# Reading a minibinder interface on a response regulator

The target is a response regulator transcription factor from Erythrobacteraceae, possibly a single domain of it.

Target sequence: MLPTEGIVLVRDEENGEPVRMVRNLADRGAWLPVVATSADPRPGRVVEAIKNGAFDYLRLPLREDRLQKAVVRILEEAQSYILARRKITEARNRIASLSPREREVLDWLTEGRSNKMIAHELRISPRTVEIHRANMMNKLGAHHPAEAVRICIEAGLDDVRQVSAA

Starting design, a 76-residue minibinder: MRARRVELDFDADGRVTRQSGRLSEESERWVRDVKSVLFRLFRRRGLGSPPRKVYVIEDESDDDGRPTLVLIIPLA

Here is the predicted structure of the unmutated complex.
């Protein structure tokens, strides 16, 4: 049984264990900071773990000063970290509820296209675009296009390719 | 594939008062090191009581005999 608050330490045996742990915790609704550890941390593995949501990465054997710094950081930042991870997951779930057409409209909207331009690109009427857009906005819980774009950006925050698209 | 979970309970001085199963020497060292830092940190920083429970997960997945180690430390 997973606690609601705590610290998770995971040994990285080069099989993606830290990333899998972050994913598993998120899937179960448990927003616990994950600290990866390794006897031989490779820079590429460290970067991958951090980019995919690990809170920190420590070398083994654990040095007291390093563990203390990581724990202090977790205690000071854990609430913000938990809220950020929750936001990303919620945004992704809302986007996953869209139909293929609604998703296409969202994608073009994030590129700044008007309804007329979207209708042209999708070879459907502007009225049909308005219907898909209204349904999309309702499923996202968005009241205007800027909110829909923000949700799309939040869903991509763990995707390095698109994080800076603002 | 089955992971084995061991629970450890500690008293206020950091002594183990209950252990639900056997741990590898590596896991025992890991728990000891982490516990020592956490007890010192919580007392010095006035963060309340140090953690009184730790879960250790030893994943028995590989033929190499190297269990995957996960340490879960609930905070009060």
């Amino acid at each position: 049984m997973l606690p609601t608050e705590g610290i998770v330490l995971v040994r990285d045996e080069e099989n993606g264990e830290p990333v899998r742990m972050v994913r598993n915790l998120a899937d179960r609704g448990a927003w616990l900071p994950v600290v990866a550890t390794s006897a031989d941390p490779r820079p590429g593995r460290v970067v991958e773990a951090i980019k995919n949501g690990a809170f920190d990465y420590l070398r083994l054997p654990l040095r007291e000063d390093r563990l203390q710094k990581a724990v202090v950081r977790i205690l000071e930042e854990a609430q913000s970290y938990i809220l950020a991870r929750r936001k990303i997951t919620e945004a992704r779930n809302r986007i996953a509820s869209l139909s293929p057409r609604e998703r296409e409209v969202l994608d073009w909207l994030t590129e700044g296209r008007s309804n007329k331009m979207i209708a042209h690109e999708l070879r459907i009427s502007p009225r049909t675009v308005e219907i898909h857009r209204a349904n999309m906005m309702n499923k996202l819980g968005a009241h205007h296009p800027a909110e829909a774009v923000r949700i799309c950006i939040e869903a991509g925050l763990d995707d390095v390719r698109q994080v800076s698209a603002a | 594939m089955r992971a084995r979970r061991v629970e450890l309970d500690f008293d206020a001085d950091g002594r183990v008062t209950r252990q639900s199963g056997r741990l590898s020497e590596e896991s025992e060292r890991w728990v000891r090191d982490v516990k020592s830092v956490l007890f010192r940190l919580f007392r010095r920083r006035g963060l309340g009581s140090p953690p009184r429970k730790v879960y250790v997960i030893e994943d028995e997945s590989d033929d190499d005999g190297r269990p995957t180690l996960v340490l879960i430390i609930p905070l009060a």

The binder's fourth strand pairs with a target strand, forming backbone hydrogen bonds from binder Leu69, Leu71, Ile73 and the following Leu75 to target Arg11, Leu9, Ile7 and Glu5. The binder's first helix lies against target Leu9 and the helix carrying Glu64, Leu67, Gln68 and Val71.

All structures and outcomes here are computed predictions, not laboratory measurements. Each trial mutates the running best, initially the starting design.

## Trial 1: Positions 41 and 64

Binder leucine 41 to isoleucine alters a helix residue resting on target Gln68 and Val71; aspartate 64 to arginine alters a loop residue without steady target contact. The predicted effect on binding is favorable, and both mutations are kept. Ile41 meets target Leu67 and Gln68, while Arg64 stays clear. Isoleucine's branching may fit better, but neither mutation is tested alone.

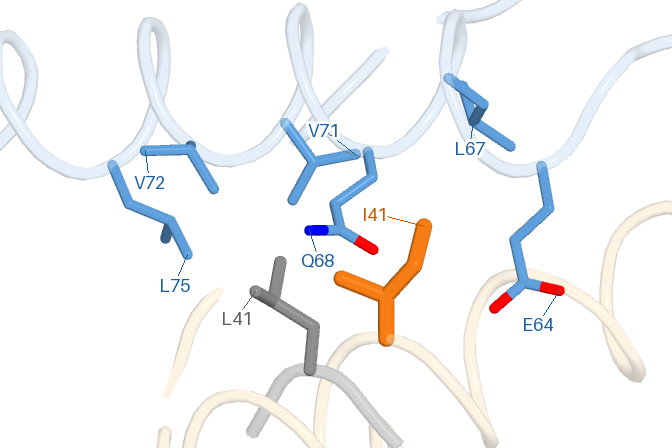
Leucine 41 to isoleucine near target Leu67, Gln68 and Val71, with the old side chain gray, the new orange and target residues blue. Each close-up shows one of several predicted models, with close polar atoms joined by dashes; a bond that most other predictions lack is treated as absent in the text.

## Trial 2: Positions 71 and 75

Binder leucine 71 to glutamate and leucine 75 to methionine change the backbone partners of target Leu9 and Glu5. The computed result is much weaker binding. Both hydrogen bonds disappear, and Met75 touches only target Leu75. A charge beside hydrophobic Leu9 is a plausible culprit, though methionine may contribute.

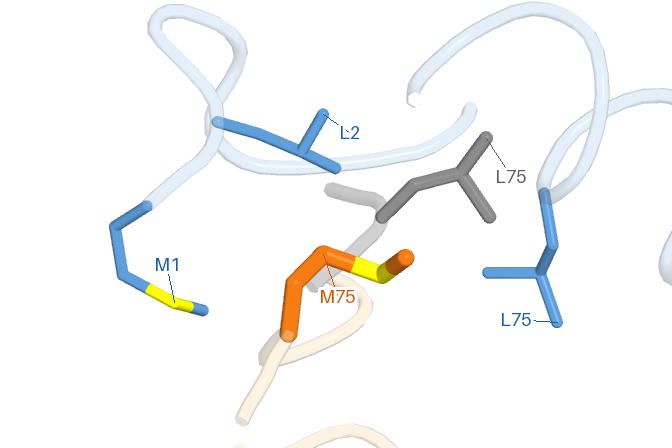
Leucine 75 to methionine near target Met1, Leu2 and Leu75, with the old binder overlaid on the new pose.

## Trial 3: Position 30

Binder tryptophan 30 to tyrosine replaces a helix residue now lying against target Arg11. This likely makes a tighter binder, and it becomes the running best. Tyr30 retains Arg11, reaches target Leu60 and hydrogen-bonds to target Thr37. A smaller ring with a hydroxyl may suit this partly polar patch.

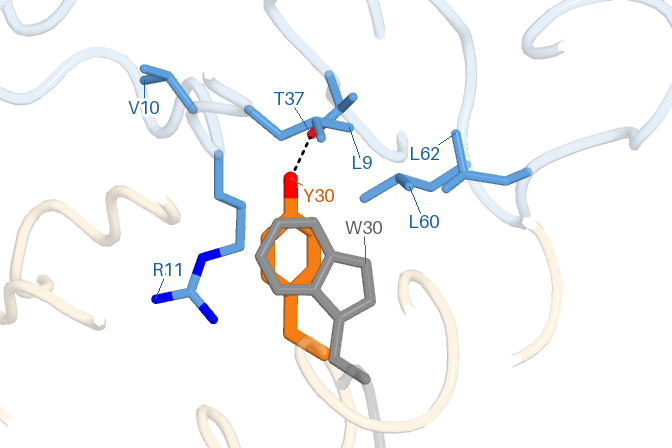
Tryptophan 30 to tyrosine among target Arg11, Thr37 and Leu60.

## Trial 4: Positions 30, 41, 69 and 71

The binder takes tyrosine 30 to glutamine, isoleucine 41 to aspartate, leucine 69 to glutamate and leucine 71 to isoleucine. The first two old residues contact the target's Leu60 and Leu67 patches; the leucines pair with its strand. With these in place, the target is predicted to be engaged far worse. Glu69 gains a salt bridge to target Arg11 and Ile71 stays paired, but Gln30 hardly makes contact and Asp41 keeps only target Gln68. Lost hydrophobic packing probably outweighs the new charge pair.

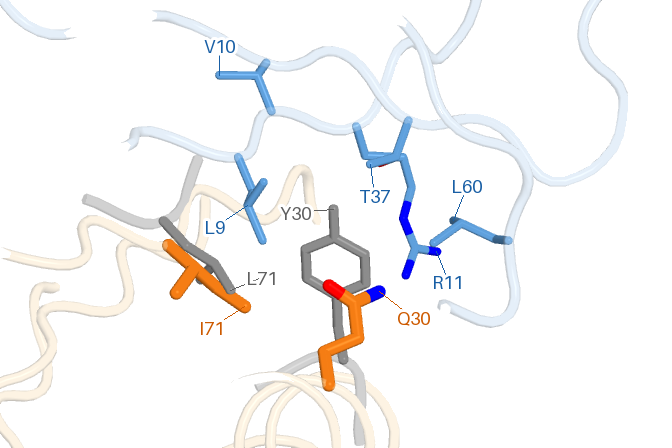
Tyrosine 30 to glutamine and leucine 71 to isoleucine near target Leu9, Arg11 and Leu60.

## Trial 5: Position 75

Binder leucine 75 to tyrosine enlarges a residue that bonds to target Glu5 and covers Gly6 and Ile7. Relative to the running best, this seems to disfavor the modelled complex. Tyr75 reaches further, to target Ile74, Leu75 and Ala78, and bonds to Gly6, but loses the Glu5 backbone bond. Preserving that pairing may matter more than adding contacts.

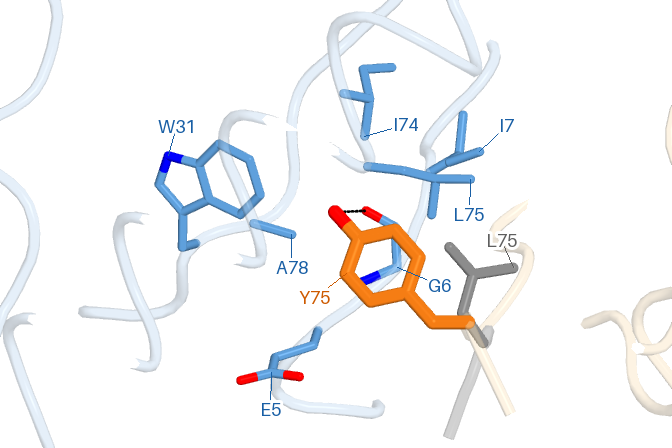
Leucine 75 to tyrosine beside target Glu5, Gly6, Ile7 and Ile74.

## Trial 6: Position 71

Binder leucine 71 to valine shortens the strand partner of target Leu9. The predicted effect on binding is detrimental. The backbone bond survives, so the contacts offer no clear explanation; valine may simply fill the space less well.

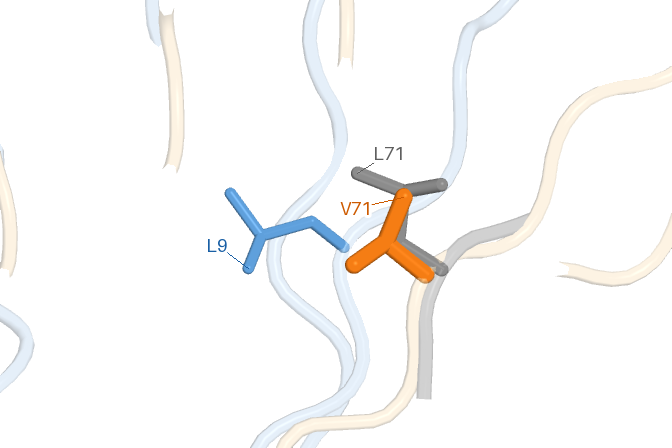
Leucine 71 to valine opposite target Leu9.

## Trial 7: Position 75

Binder leucine 75 to glutamine puts an amide where leucine covers target Gly6 and Ile7. Much weaker binding is computed. Gln75 only grazes target Glu5, the binder shifts, and even distant binder Leu69 loses its pairing with target Arg11. A fitted hydrophobic side chain here appears to anchor the whole strand.

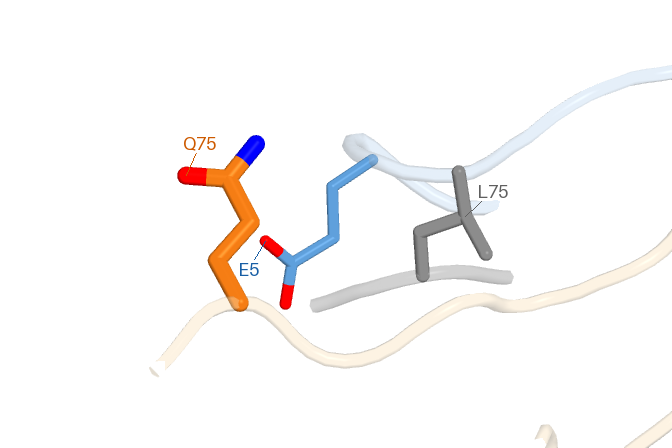
Leucine 75 to glutamine near target Glu5, with the old binder overlaid on the new pose.

## Trial 8: Position 68

Binder threonine 68 to lysine changes a loop residue touching target Pro18. The binder is predicted to be neither tighter nor looser, and threonine stays. Lys68 meets target Glu17 but also approaches the like-charged Arg20, so attraction and repulsion may cancel.

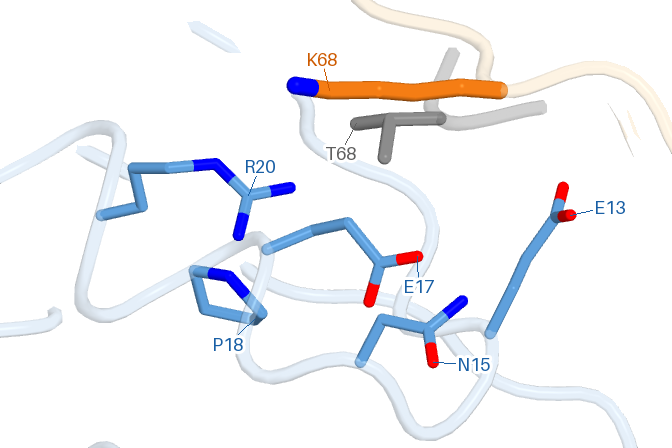
Threonine 68 to lysine near target Glu17, Pro18 and Arg20.

## Trial 9: Positions 68 and 70

Binder threonine 68 to leucine, at the Pro18 contact, accompanies valine 70 to glutamate, where valine rests on target Val10, Met21 and Val22. With both in place, modelled engagement is far worse. The binder shifts, Leu68 makes little contact, and Glu70 takes up a backbone bond to target Leu9. The hydrophobic patch probably rejects the charge, although the mutations are not separated.

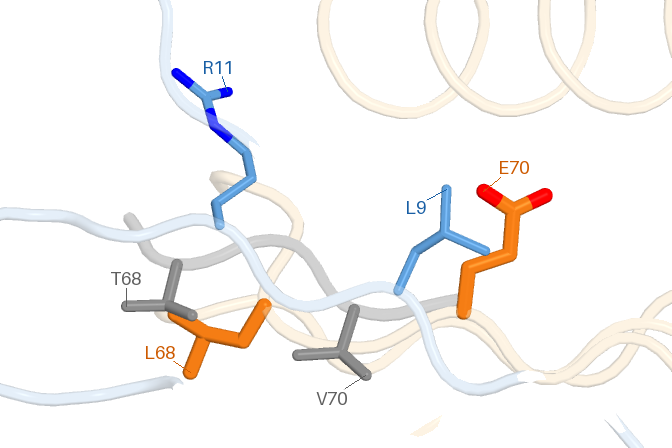
Valine 70 to glutamate and threonine 68 to leucine near target Leu9 and Arg11, with the old binder overlaid on the new pose.

## Trial 10: Position 41

Binder isoleucine 41 to valine trims a side chain lying on target Glu64, Leu67 and Gln68. This seems to leave predicted complex formation essentially unaffected, and isoleucine stays. Val41 keeps all three contacts, suggesting that either branched hydrophobic residue suffices.

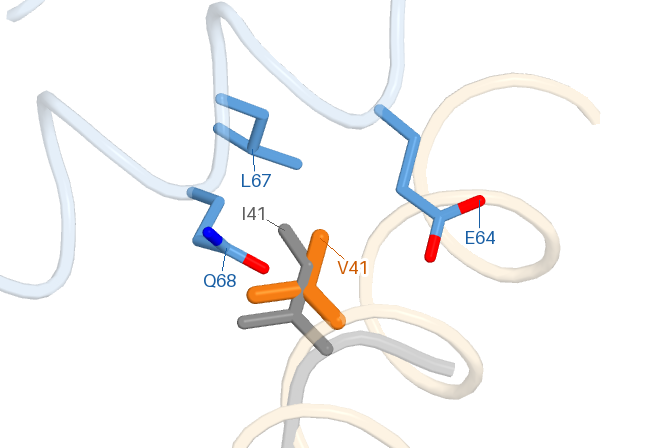
Isoleucine 41 to valine against target Glu64, Leu67 and Gln68.

## Trial 11: Positions 74 and 75

Binder proline 74 to leucine and leucine 75 to valine alter the contacts with target Pro3 and with Glu5 through Ile7. The predicted effect is strongly detrimental. Leu74 leaves Pro3, and Val75 touches target Ile7 and Leu75 but loses the Glu5 bond. Either mutation could be unsettling the strand's end.

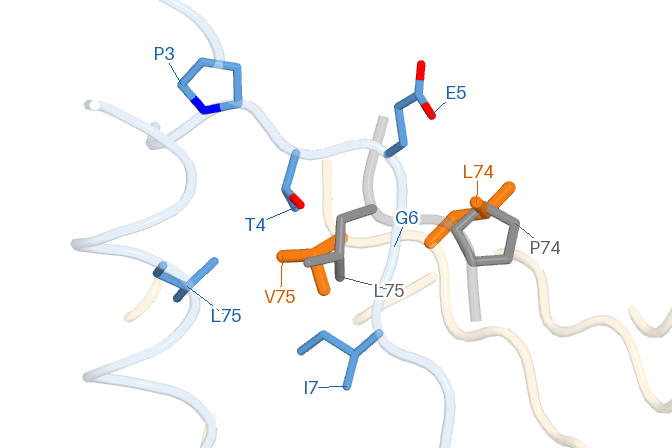
Leucine 75 to valine and proline 74 to leucine near target Pro3, Glu5 and Ile7.

## Trial 12: Position 47

Binder leucine 47 to valine shortens a loop residue resting on target Leu75. The calculation gives weaker binding. Val47 scarcely reaches target Val71 or Leu75, so length apparently matters here.

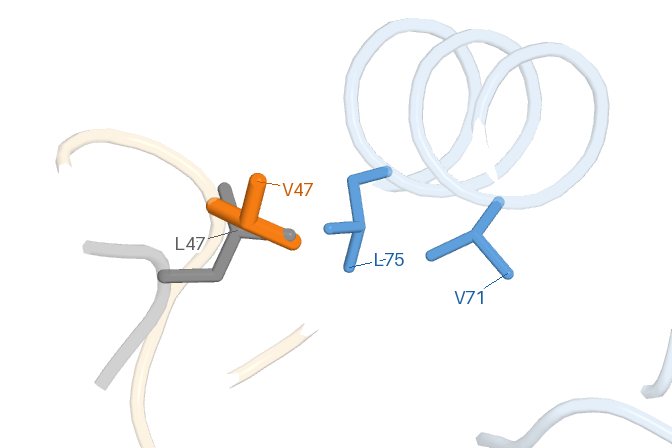
Leucine 47 to valine near target Val71 and Leu75.

## Trial 13: Positions 64 and 73

Binder arginine 64 to tyrosine changes a residue without steady contact, and isoleucine 73 to tyrosine changes the backbone partner of target Ile7. The pair is predicted to make a much looser binder. Tyr64 remains free, while Tyr73 loses its pairing and the binder shifts. The ring at 73 is the likelier cause, perhaps being too bulky.

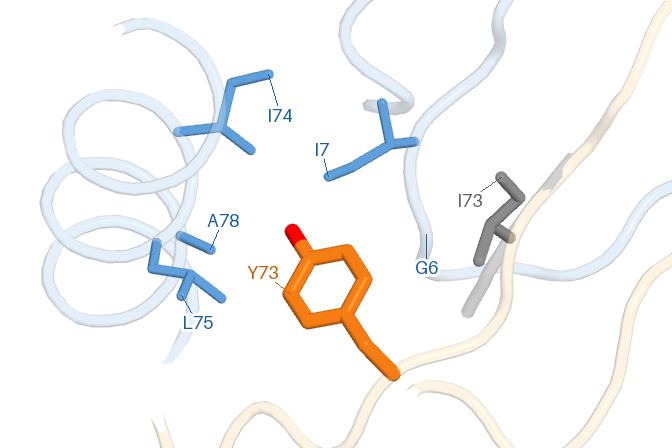
Isoleucine 73 to tyrosine near target Gly6, Ile7 and Ile74, with the old binder overlaid on the new pose.

## Trial 14: Positions 41 and 44

Binder isoleucine 41 to asparagine alters the contact with target Glu64, Leu67 and Gln68; arginine 44 to lysine replaces a residue bonded to Glu64 and Gln68. With these in place, predicted engagement is far worse. Asn41 keeps only Gln68, and Lys44 forms neither bond. Lost hydrophobic cover and lysine's shorter reach may both contribute.

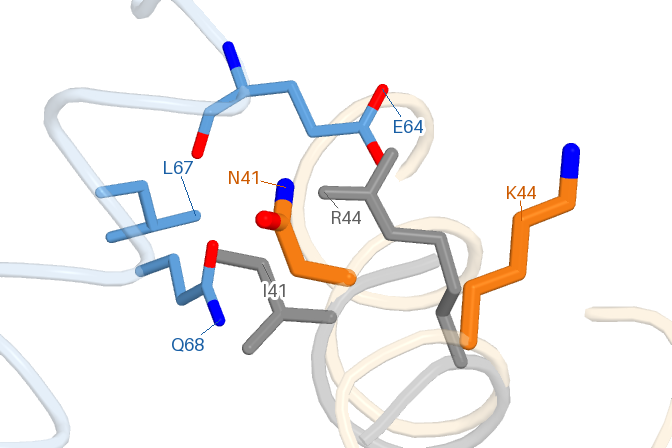
Isoleucine 41 to asparagine and arginine 44 to lysine facing target Glu64, Leu67 and Gln68.

## Trial 15: Position 74

Binder proline 74 to alanine changes the strand residue touching target Pro3. This seems to favor the modelled complex and is carried forward. Ala74 still touches Pro3, but the binder resettles: its Val34 meets target Leu67, and its Tyr30 trades target Arg11 and Thr37 for Leu62. Removing proline's ring may relax the strand without adding bulk.

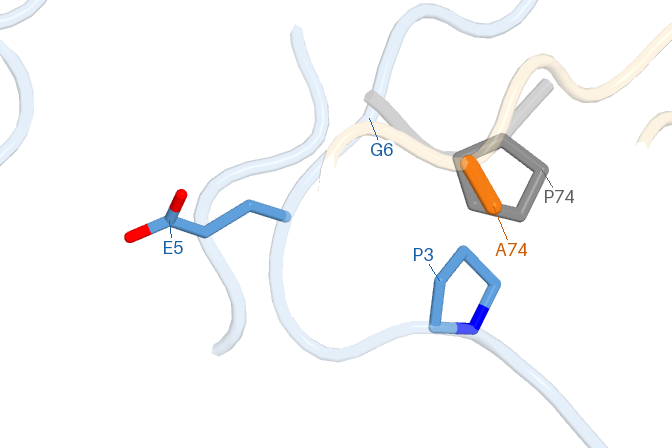
Proline 74 to alanine beside target Pro3, Glu5 and Gly6.

## Trial 16: Position 34

Binder valine 34 to alanine shrinks the helix residue lying on target Leu67. The expected effect on binding is detrimental. Ala34 only brushes target Leu9 and Leu62, probably leaving a gap that binder Tyr30's restored bond to target Thr37 cannot offset.

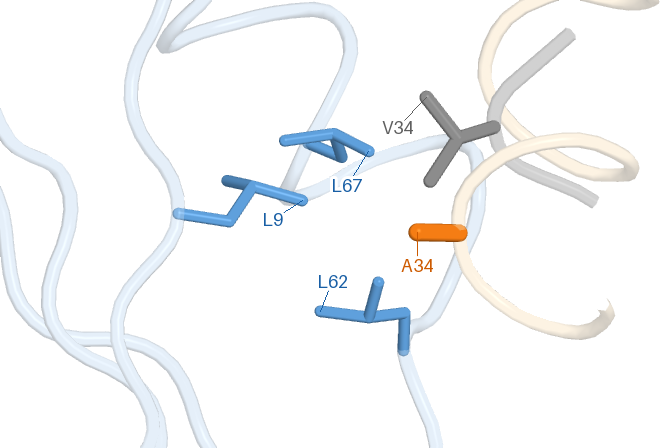
Valine 34 to alanine near target Leu9, Leu62 and Leu67.

## Trial 17: Positions 70, 71, 73 and 74

The binder takes valine 70 to isoleucine, leucine 71 to tyrosine, isoleucine 73 to tyrosine and alanine 74 to arginine. The old residues touch target Met21, Leu9, Ile7 and Pro3, respectively. Computed binding is far weaker. Ile70 now pairs with target Leu9 and Arg74 with Glu5, while both tyrosines move to Pro3. The combined bulk seems to push the strand out of register.

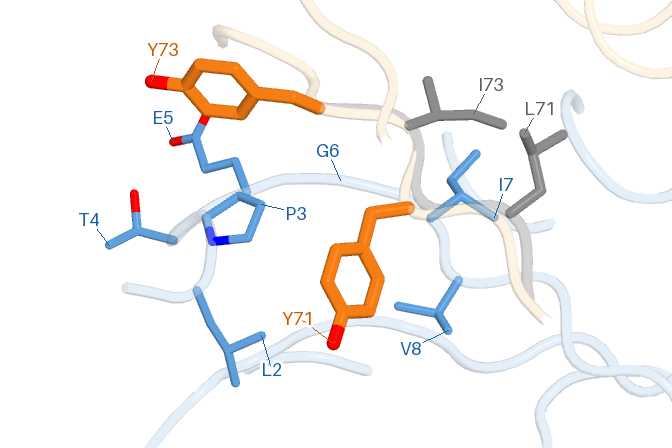
Isoleucine 73 to tyrosine and leucine 71 to tyrosine along target Leu2 through Val8.

## Trial 18: Positions 37, 39, 68 and 69

The binder takes valine 37 to leucine, phenylalanine 39 to valine, threonine 68 to glycine and leucine 69 to isoleucine. Val37 touches target Glu64, Leu67 and Gln68; Phe39 has no steady contact; Thr68 grazes target Arg11, with which Leu69 pairs. The set likely makes a tighter binder and is kept. Leu37 trades Gln68 for target Leu62, Ile69 adds packing against Arg11, and Val39 and Gly68 make no steady contact. Fuller packing may explain the gain, but no single mutation can be credited.

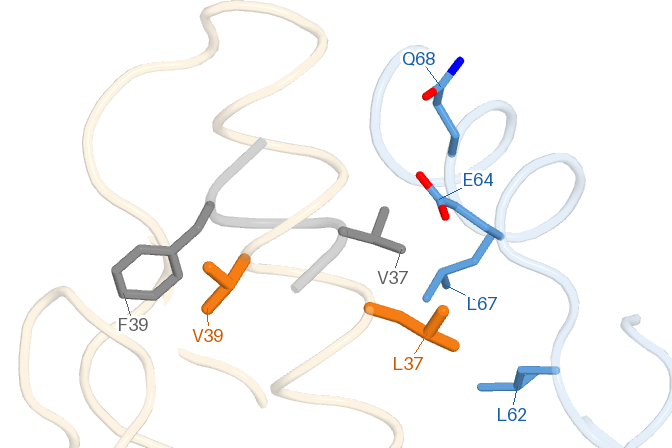
Valine 37 to leucine and phenylalanine 39 to valine, with target Leu62, Glu64, Leu67 and Gln68.

## What this target wants

The best design combines the mutations from trials 1, 3, 15 and 18. It is predicted to bind far better than the starting design, with a confidently modelled interface.

Final sequence: MRARRVELDFDADGRVTRQSGRLSEESERYVRDVKSLLVRIFRRRGLGSPPRKVYVIEDESDDRGRPGIVLIIALA

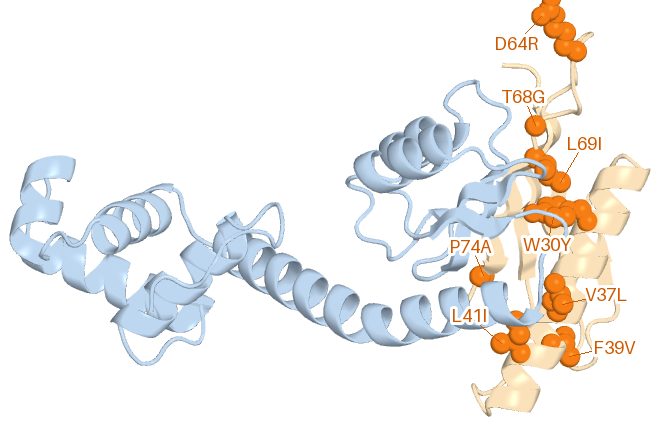
The final complex, with the target pale blue, the binder pale orange and side chains that differ from the start as orange spheres.

The predictions favor an intact strand pairing through binder positions 69, 71, 73 and 75, carrying aliphatic side chains. Leucine does best among the residues tried at 71 and 75, valine at 70 covers target Val10 and Met21, and alanine is preferred to proline at 74.

On the binder's helix, they favor tyrosine at 30, valine over alanine at 34, and isoleucine or valine at 41, with leucine in the loop at 47. In the final model, binder Leu37, Leu38 and Phe42 extend this hydrophobic face, while Glu26 forms a salt bridge with target Arg11, and Arg40 and Arg44 with target Glu64.

The predictions argue against shortening binder residues 34, 47 or 71, and against a polar residue at 75. Combined mutations also suggest avoiding polar residues at 41, charges at 70 and 71, and bulky rings within the paired strand.